# Mutations in a minibinder against arsenate reductase

The starting design is a 93-residue minibinder that rests its second helix, and the loop leading into it, against arsenate reductase from Bacillota. The structures and all effects on binding described here come from computational prediction, not from measurement.

Target sequence: MKETLFIGYPKCSTCQKAYQALENLGIHATYRDITKDNPTKEEIQSWIDQGVSLDKLFNTSGMKYRELNVKEKRQSASQKELIELLASDGMLVKRPIVIQGDTIIVGKKEKEYALLEKA

Starting design: NKLSDDEIVDEFKKFFDKYIVFEKIEDDEEELADAFENMADEYFEYMIEEAKKKGDKELVDSYKQMAQKAKTDKKLHSTLMKTFLEMHRIYNQ

Predicted structure:
Amino acid sequence: MKETLFIGYPKCSTCQKAYQALENLGIHATYRDITKDNPTKEEIQSWIDQGVSLDKLFNTSGMKYRELNVKEKRQSASQKELIELLASDGMLVKRPIVIQGDTIIVGKKEKEYALLEKA
Amino acid sequence: NKLSDDEIVDEFKKFFDKYIVFEKIEDDEEELADAFENMADEYFEYMIEEAKKKGDKELVDSYKQMAQKAKTDKKLHSTLMKTFLEMHRIYNQ
Repeated sequence: MKETLFIGYPKCSTCQKAYQALENLGIHATYRDITKDNPTKEEIQSWIDQGVSLDKLFNTSGMKYRELNVKEKRQSASQKELIELLASDGMLVKRPIVIQGDTIIVGKKEKEYALLEKA
Repeated sequence: NKLSDDEIVDEFKKFFDKYIVFEKIEDDEEELADAFENMADEYFEYMIEEAKKKGDKELVDSYKQMAQKAKTDKKLHSTLMKTFLEMHRIYNQ
């Protein structure tokens, strides 16, 4: 039986809908609050090594992205610096993220959720 | 409730212009819808907190009602979504 991890923000409407979609599919994920137990540098690097695009990991539609001038920082920062930035503030990280074994799904991707193993 | 749909739409557009920076979202209808939902969440949270700072309980309740209406009323939801999509298109031309 594979464990499913759901990394999201409880106040986020997209995260609420995505979690409900997993529940409706019979997938009972452990909920990890991205703002309290945010992804570590090691985790982010591991996801990138597994094929996740660094560019897709930024929450570009949030106020924090604007407040920290992340768009400008991404124009000149190294990959290492950007990973450190993502790890420093969970509100900068795209959510939800669903992890089951080697499968990492970034964003609310209901068609991909349907392909996950049910618990 | 002392807020109208038109006031919310106008304020959402101004909030978006002032506080939100877009990255281009390529040809993914689901991703665009999720970005809209995130932006709307941010807008209403911001306005509710500003109303709380002013001590204006009626305004707090009005924004909470409008936040719920934006999720359940097809006309308001559609209008806010169209506003979001237009601004995303303009910023990423």

Along binder helix 2, Glu31, Asp34 and Glu37 form salt bridges with target Lys56, Lys108 and Lys17, respectively. Binder Asn38 hydrogen-bonds to target Asn59, Ser61 and Arg95, and binder Asp41 to target Ser13. The binder's Phe15, Ile20, Glu42 and Tyr46 gather around target Met63, while its loop runs past target Thr60, Tyr65, Arg66 and Lys71.

Each variant is made from, and compared with, the best design so far, called the template. All mutations are in the binder.

## E31D

E31D leaves computed binding about where it was. In helix 2, Glu31 pairs with target Lys56, whereas the shorter Asp31 pairs with target Lys109. Binder Ile25 also meets target Thr60, and binder Glu45 gains a salt bridge to target Lys11. With several lysines nearby, either acid can apparently find a partner. The starting design remains the template.

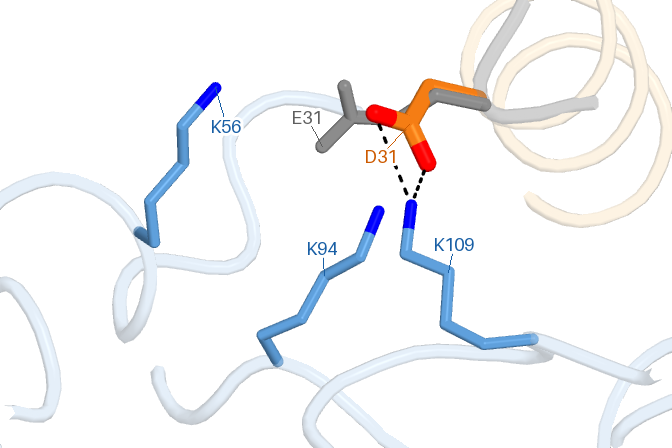
E31D with target Lys56, Lys94 and Lys109; close-ups show the old side chain in gray, the new one in orange and target residues in blue. Only one of the repeated predictions is pictured each time, with dashes for its possible hydrogen bonds; the text follows the consensus of the predictions, so the two can differ.

## I20Q and E42F

Combining I20Q with E42F makes the modelled interaction much weaker. In the template, loop residue Ile20 and helix 2 residue Glu42 both lie against target Met63, and Glu42 also meets target Gly62. The variant cannot be placed reliably, so its contacts are unknown. A polar amide may suit the methionine poorly, or the phenyl ring may crowd the site, but the effects cannot be separated.

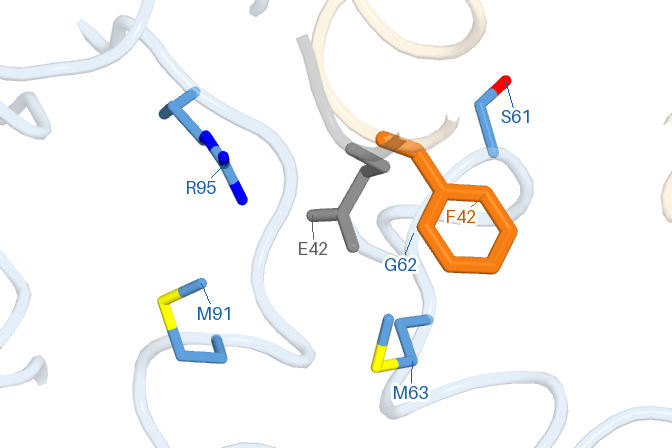
E42F with target Ser61, Gly62, Met63, Met91 and Arg95.

## K24D

With K24D, computed binding goes up sharply. Lys24, in the loop, has no lasting contact with the target. Asp24 forms a salt bridge with target Lys71, a hydrogen bond to Tyr65 and a backbone hydrogen bond to Thr60, nestling against each and taking over the Thr60 and Tyr65 contacts from binder Glu23. Binder Glu26 and Glu31 also gain salt bridges to target Lys56 and Lys94. Reversing the charge probably turns repulsion from this basic surface into attraction. This variant becomes the template.

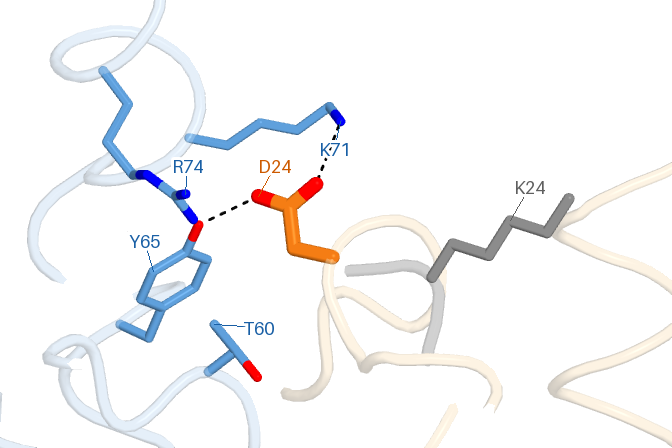
K24D with target Thr60, Tyr65, Lys71 and Arg74, the old binder laid onto the new pose.

## V21I and D24Q

The variant carrying V21I and D24Q comes out behind in the prediction. Ile21 keeps the valine's loop contacts with target Tyr65 and Arg66 and adds target Lys71. Gln24 preserves the aspartate's hydrogen bonds and packing but, being neutral, loses the salt bridge to that lysine. The missing charge is a plausible cause, although V21I may contribute.

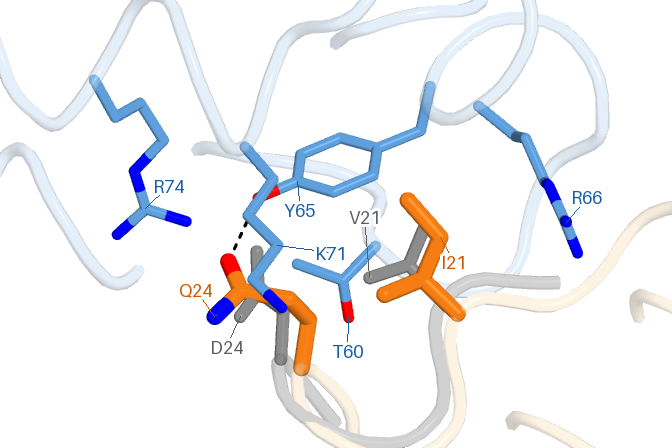
D24Q and V21I with target Thr60, Tyr65, Arg66, Lys71 and Arg74.

## D41N

D41N is predicted to diminish binding greatly. Asp41, in helix 2, hydrogen-bonds to both the backbone and side chain of target Ser13, while Asn41 only grazes target Tyr9 and Lys11. Binder Asp34 also trades its salt bridge with target Lys108 for a hydrogen bond to Thr14. Ser13 lies at the start of a target helix, where exposed backbone NH groups typically favor a negative charge, which may explain why a similarly sized amide is no substitute.

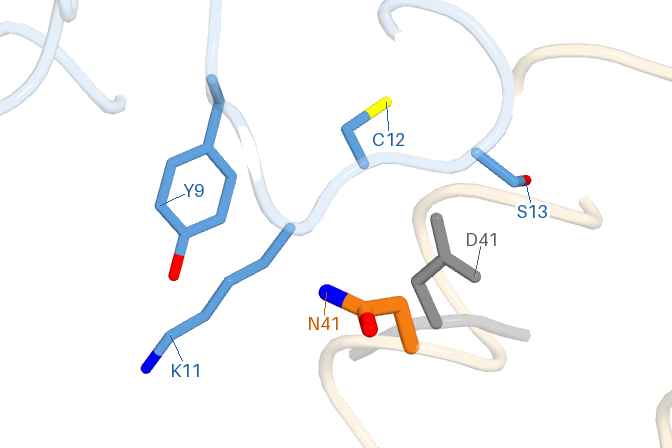
D41N with target Tyr9, Lys11, Cys12 and Ser13.

## M39L

The modelled interaction is essentially unchanged by M39L, which is not kept. Leucine rests against target Ser61 from helix 2, as methionine does. Neighboring binder Asn38 loses hydrogen bonds to target Asn59, Arg95 and the Ser61 backbone and bonds to Thr14 instead, suggesting that its network can rearrange at little cost.

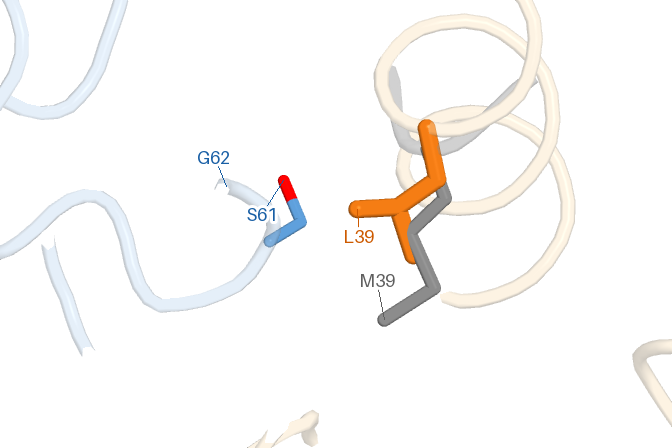
M39L with target Ser61 and Gly62.

## D24S and E31D

Computed binding goes down steeply when D24S and E31D are combined. Ser24 holds none of the aspartate's contacts with target Thr60, Tyr65 and Lys71, and binder Ile25 and Glu26 lose contacts too, although binder Glu23 picks up target Tyr65 and Arg74. Asp31 retains the salt bridge to target Lys109 but not to Lys94. Since E31D alone makes little difference in the starting design, D24S is the likelier cause.

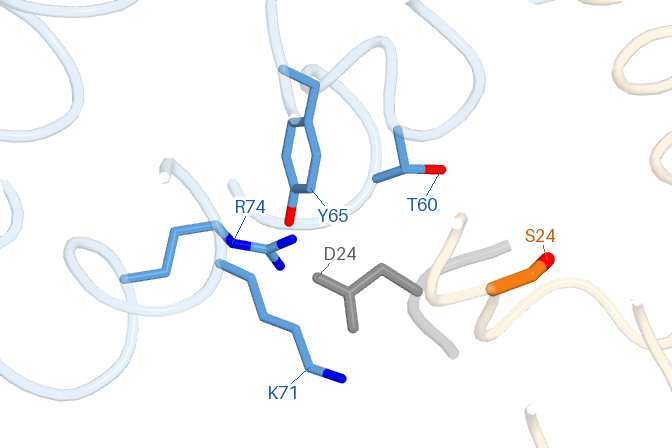
D24S with target Thr60, Tyr65, Lys71 and Arg74.

## E37A

E37A comes out level with the template in the prediction and is not carried forward. Alanine gives up the salt bridge from helix 2 to target Lys17 and merely brushes target Thr14. That ion pair seems to add little, as is common when water competes for the charges.

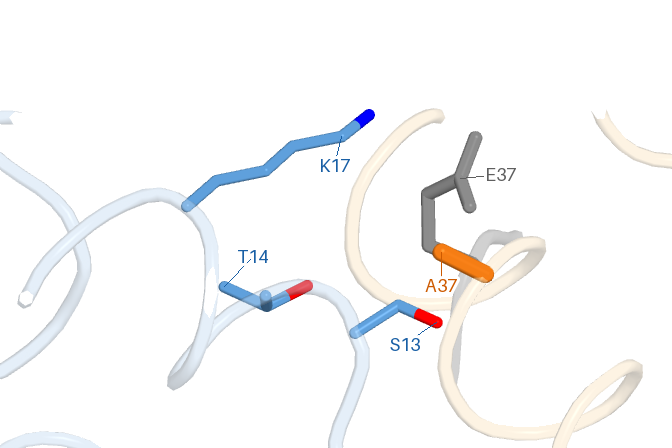
E37A with target Ser13, Thr14 and Lys17.

## V21T and D24E

With V21T and D24E, the modelled interaction gets weaker. Thr21 stays against target Tyr65 but exchanges Arg66 for Lys71. Glu24 keeps the aspartate's hydrogen bonds, yet its salt bridge moves to target Arg74, and binder Glu23 pairs with target Lys71 instead. The longer acid may fit less well despite having the same charge, though the threonine could share responsibility.

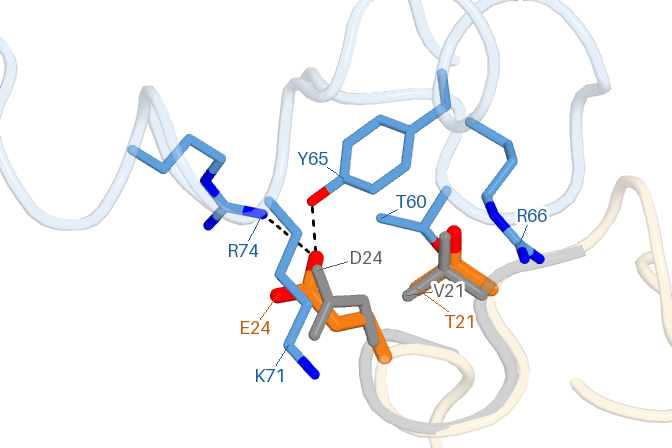
D24E and V21T with target Thr60, Tyr65, Arg66, Lys71 and Arg74.

## V21D

V21D has no appreciable effect on computed binding. Asp21 still touches target Tyr65 and replaces the valine's packing against Arg66 with a salt bridge, while binder Glu23 pairs with target Lys71. The cost of stripping water from these charges may offset their attraction. The template keeps Val21.

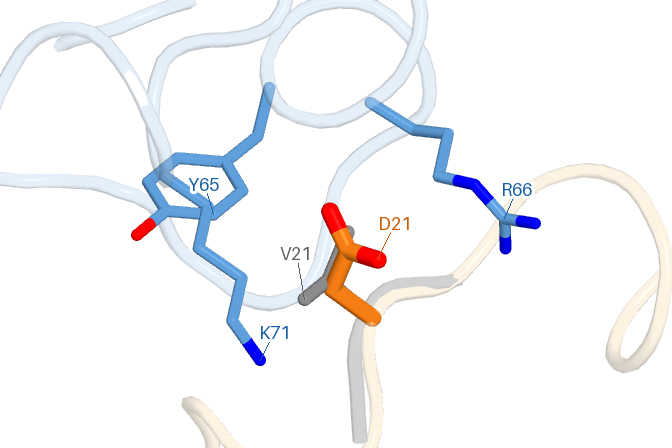
V21D with target Tyr65, Arg66 and Lys71.

## Y19H and M39S

Together, Y19H and M39S are predicted to boost binding. His19, in helix 1, lies against target Met63 as the tyrosine does. Ser39 hydrogen-bonds to the backbone of target Ser61, a residue that Met39 only leans on. Binder Asn38 gives up its own bond to that backbone, and binder Asp34 stops packing against target Thr14. A small hydroxyl group may suit this target loop, but neither mutation is tested alone. Both enter the template, joining K24D.

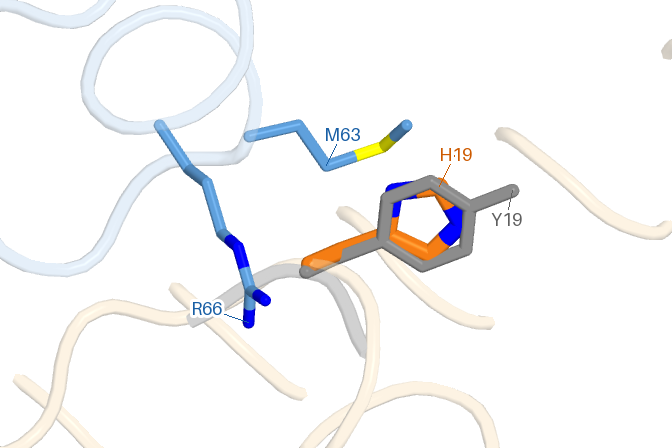
Y19H with target Met63 and Arg66.

## D24T

D24T comes out far behind in the prediction. Threonine maintains the backbone hydrogen bond to target Thr60 and still sits against Thr60, Tyr65 and Lys71. It lacks the aspartate's hydrogen bond to Tyr65 and salt bridge to Lys71, and new hydrogen bonds from binder Ile20 and Asn38 do not compensate. This single mutation suggests that the carboxylate matters, beyond simply filling the space.

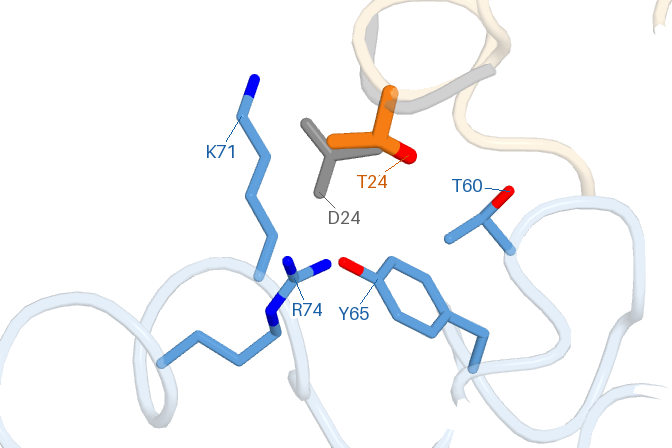
D24T with target Thr60, Tyr65, Lys71 and Arg74.

## E42M and E45Q

Pairing E42M with E45Q sends computed binding a long way down. In the template, Glu42 lies against target Gly62 and Met63 and hydrogen-bonds to the Met63 backbone. Glu45, a turn further along helix 2, hydrogen-bonds to target Tyr9 and pairs with Lys11. No dependable arrangement emerges for the variant. Methionine is a poor hydrogen-bond acceptor and glutamine cannot form a salt bridge, so either change could be responsible.

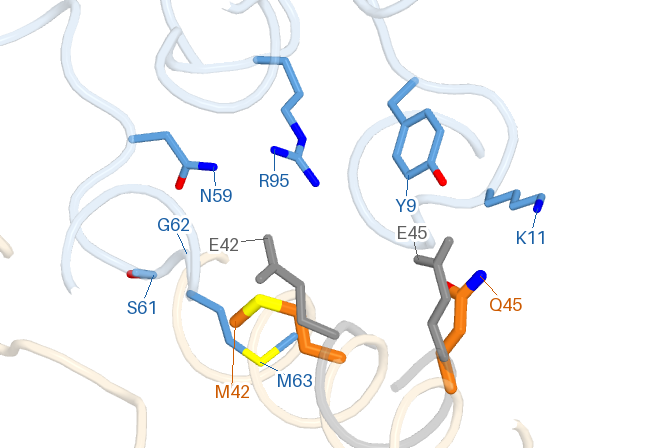
E42M and E45Q with target Tyr9, Lys11, Asn59, Ser61, Gly62, Met63 and Arg95.

## E23D and D34K

The modelled interaction gets far weaker with E23D and D34K. In the template, loop residue Glu23 only skims target Lys71, while Asp34 in helix 2 forms a salt bridge with target Lys108. The variant's placement is too uncertain to assign contacts. A positive charge facing the target's lysines is the more obvious suspect, but it is not tested separately.

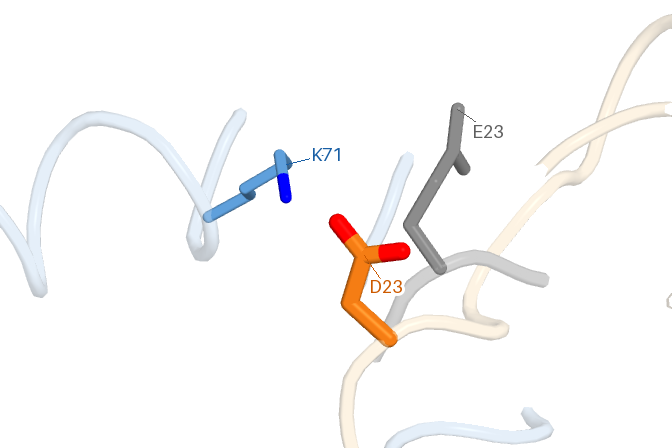
E23D with target Lys71, the variant laid onto the earlier design's pose.

## F16L

F16L makes the modelled interaction stronger. Both phenylalanine and leucine at this helix 1 position have only marginal contact with target Arg66. Binder Asp24 loses its backbone hydrogen bond to target Thr60, and the binder's own Lys71 loses a hydrogen bond to target Ser13. The contacts do not explain the gain. F16L is added to the template.

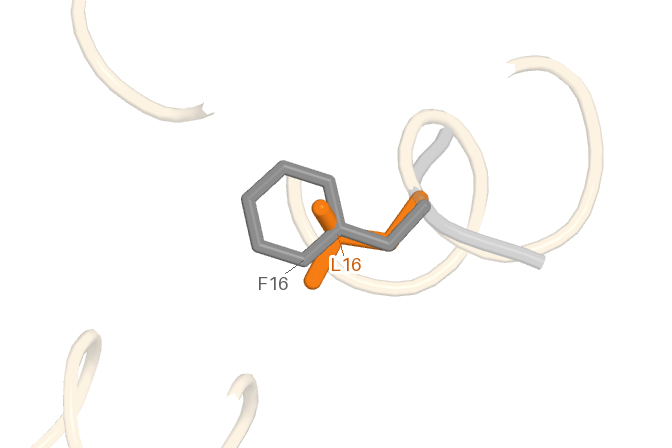
F16L, with no target residue close enough to be drawn.

## K54N

Computed binding holds steady with K54N. Neither lysine nor asparagine at this helix 2 position makes persistent contact with the target, which fits the lack of effect. The template is unchanged.

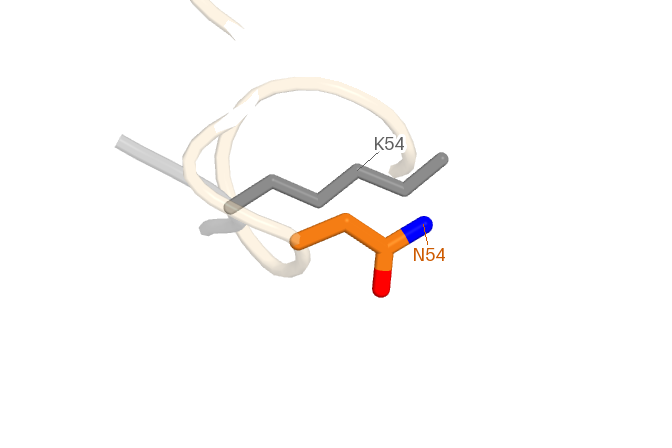
K54N, with no target residue near enough to show.

## L16K and K18L

L16K and K18L, both in helix 1, are together predicted to diminish binding. Position 16 still only brushes target Arg66, and position 18 bonds to that arginine through its backbone with either side chain. Binder Ile20 leaves target Gly62, although polar contacts appear elsewhere, including a salt bridge from binder Glu42 to target Arg95. Lys16 might be unfavorable near the arginine, but the contacts give no clear explanation.

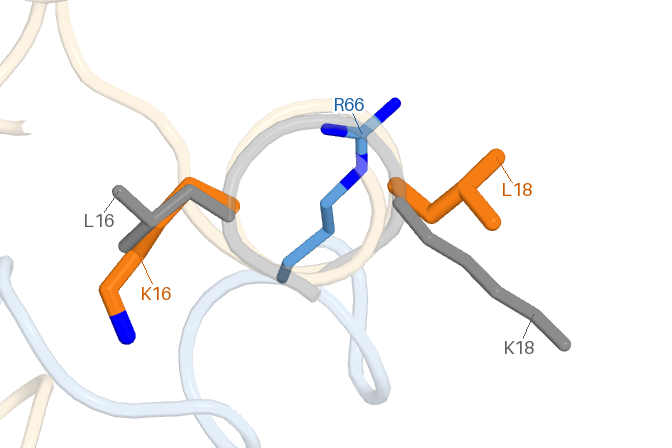
K18L and L16K with target Arg66.

## I20W and I25L

With I20W and I25L in the loop, the variant falls far behind in the prediction. Ile20 sits against target Gly62, whereas Trp20 makes only glancing contact with target Arg66. Leu25 keeps the isoleucine's contacts with target Thr60 and Ser61. Binder Asn38 loses its bonds to target Asn59 and Arg95, and binder Ser39 its bond to Ser61, while binder Glu30 and Asp34 pair with target Lys108. The bulky indole may shift how helix 2 sits, though I25L cannot be ruled out.

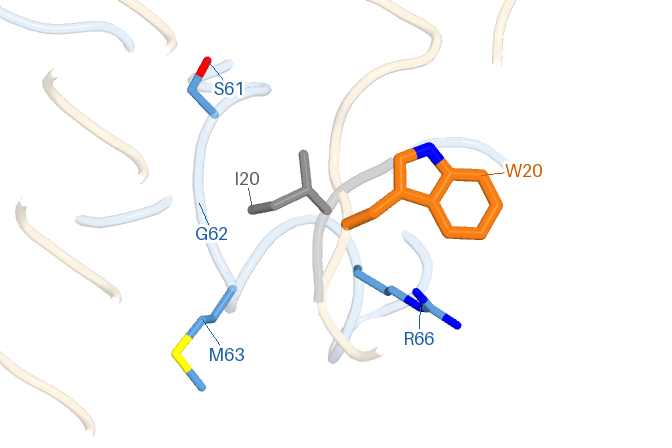
I20W with target Ser61, Gly62, Met63 and Arg66.

## I25Y

I25Y leaves the modelled interaction about as strong as before and is not kept. Tyrosine replaces the isoleucine's packing against target Thr60 and Ser61 with a hydrogen bond to Thr60. Binder Asp24 loses its contacts with target Thr60 and Tyr65, while binder Ile20 gains contacts with target Met63 and Arg66. These changes may balance, and Asp24 retains its salt bridge.

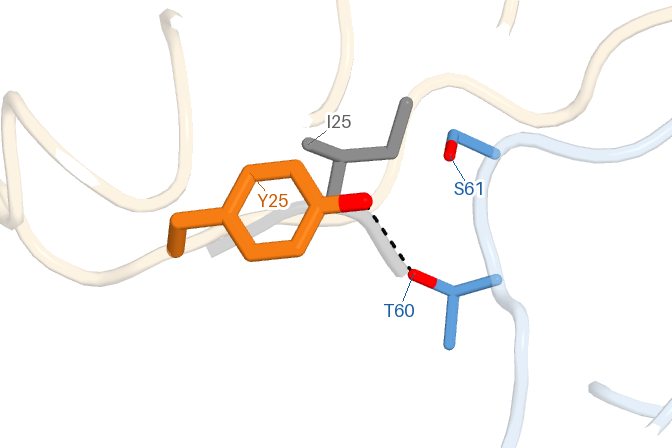
I25Y with target Thr60 and Ser61, the old binder laid onto the new pose.

## The final design: F16L, Y19H, K24D and M39S

The best design of the series carries F16L, Y19H, K24D and M39S. It comes out far ahead of the starting design in the prediction, and its interface is modelled with confidence.

Final sequence: NKLSDDEIVDEFKKFLDKHIVFEDIEDDEEELADAFENSADEYFEYMIEEAKKKGDKELVDSYKQMAQKAKTDKKLHSTLMKTFLEMHRIYNQ

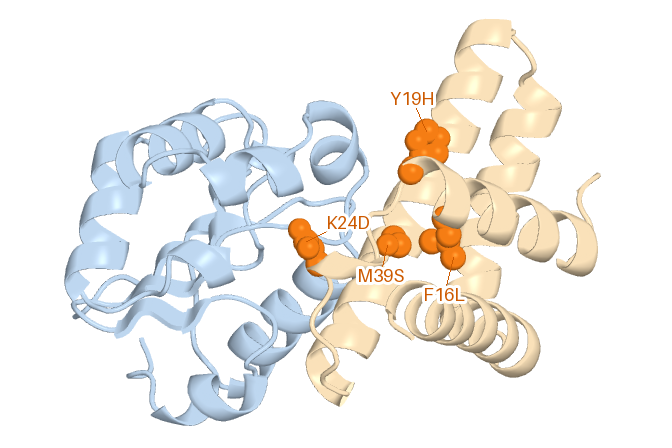
The whole final complex, with the target in pale blue, the binder in pale orange and side chains that differ from the start as orange spheres.

## What this target wants from a binder

Against this lysine-rich surface, the predictions favor acids at particular places. The clearest are binder Asp24, which pairs with target Lys71 beside Tyr65, and binder Asp41, which hydrogen-bonds to target Ser13. A neutral replacement at either position alone greatly lowers computed binding. Binder Glu42, at the target's Met63 backbone, and Glu45, at its Tyr9 and Lys11, also appear worth keeping, on the evidence of paired mutations.

Around these, the predictions favor leucine at binder position 16 and the combination of His19 against target Met63 with Ser39 at the target's Ser61 backbone. Isoleucine is the safest choice at position 20. Binder positions 21, 25, 31, 37 and 54 tolerate the single substitutions tried, and V21D and E37A show that adding or removing a salt bridge need not change computed binding.

The predictions disfavor lysine at position 24 and removal of the carboxylate at 24 or 41. Less certainly, because these changes come in pairs, they also argue against a longer acid at 24, lysine at 16 or 34, glutamine or tryptophan at 20, and hydrophobic side chains at 42.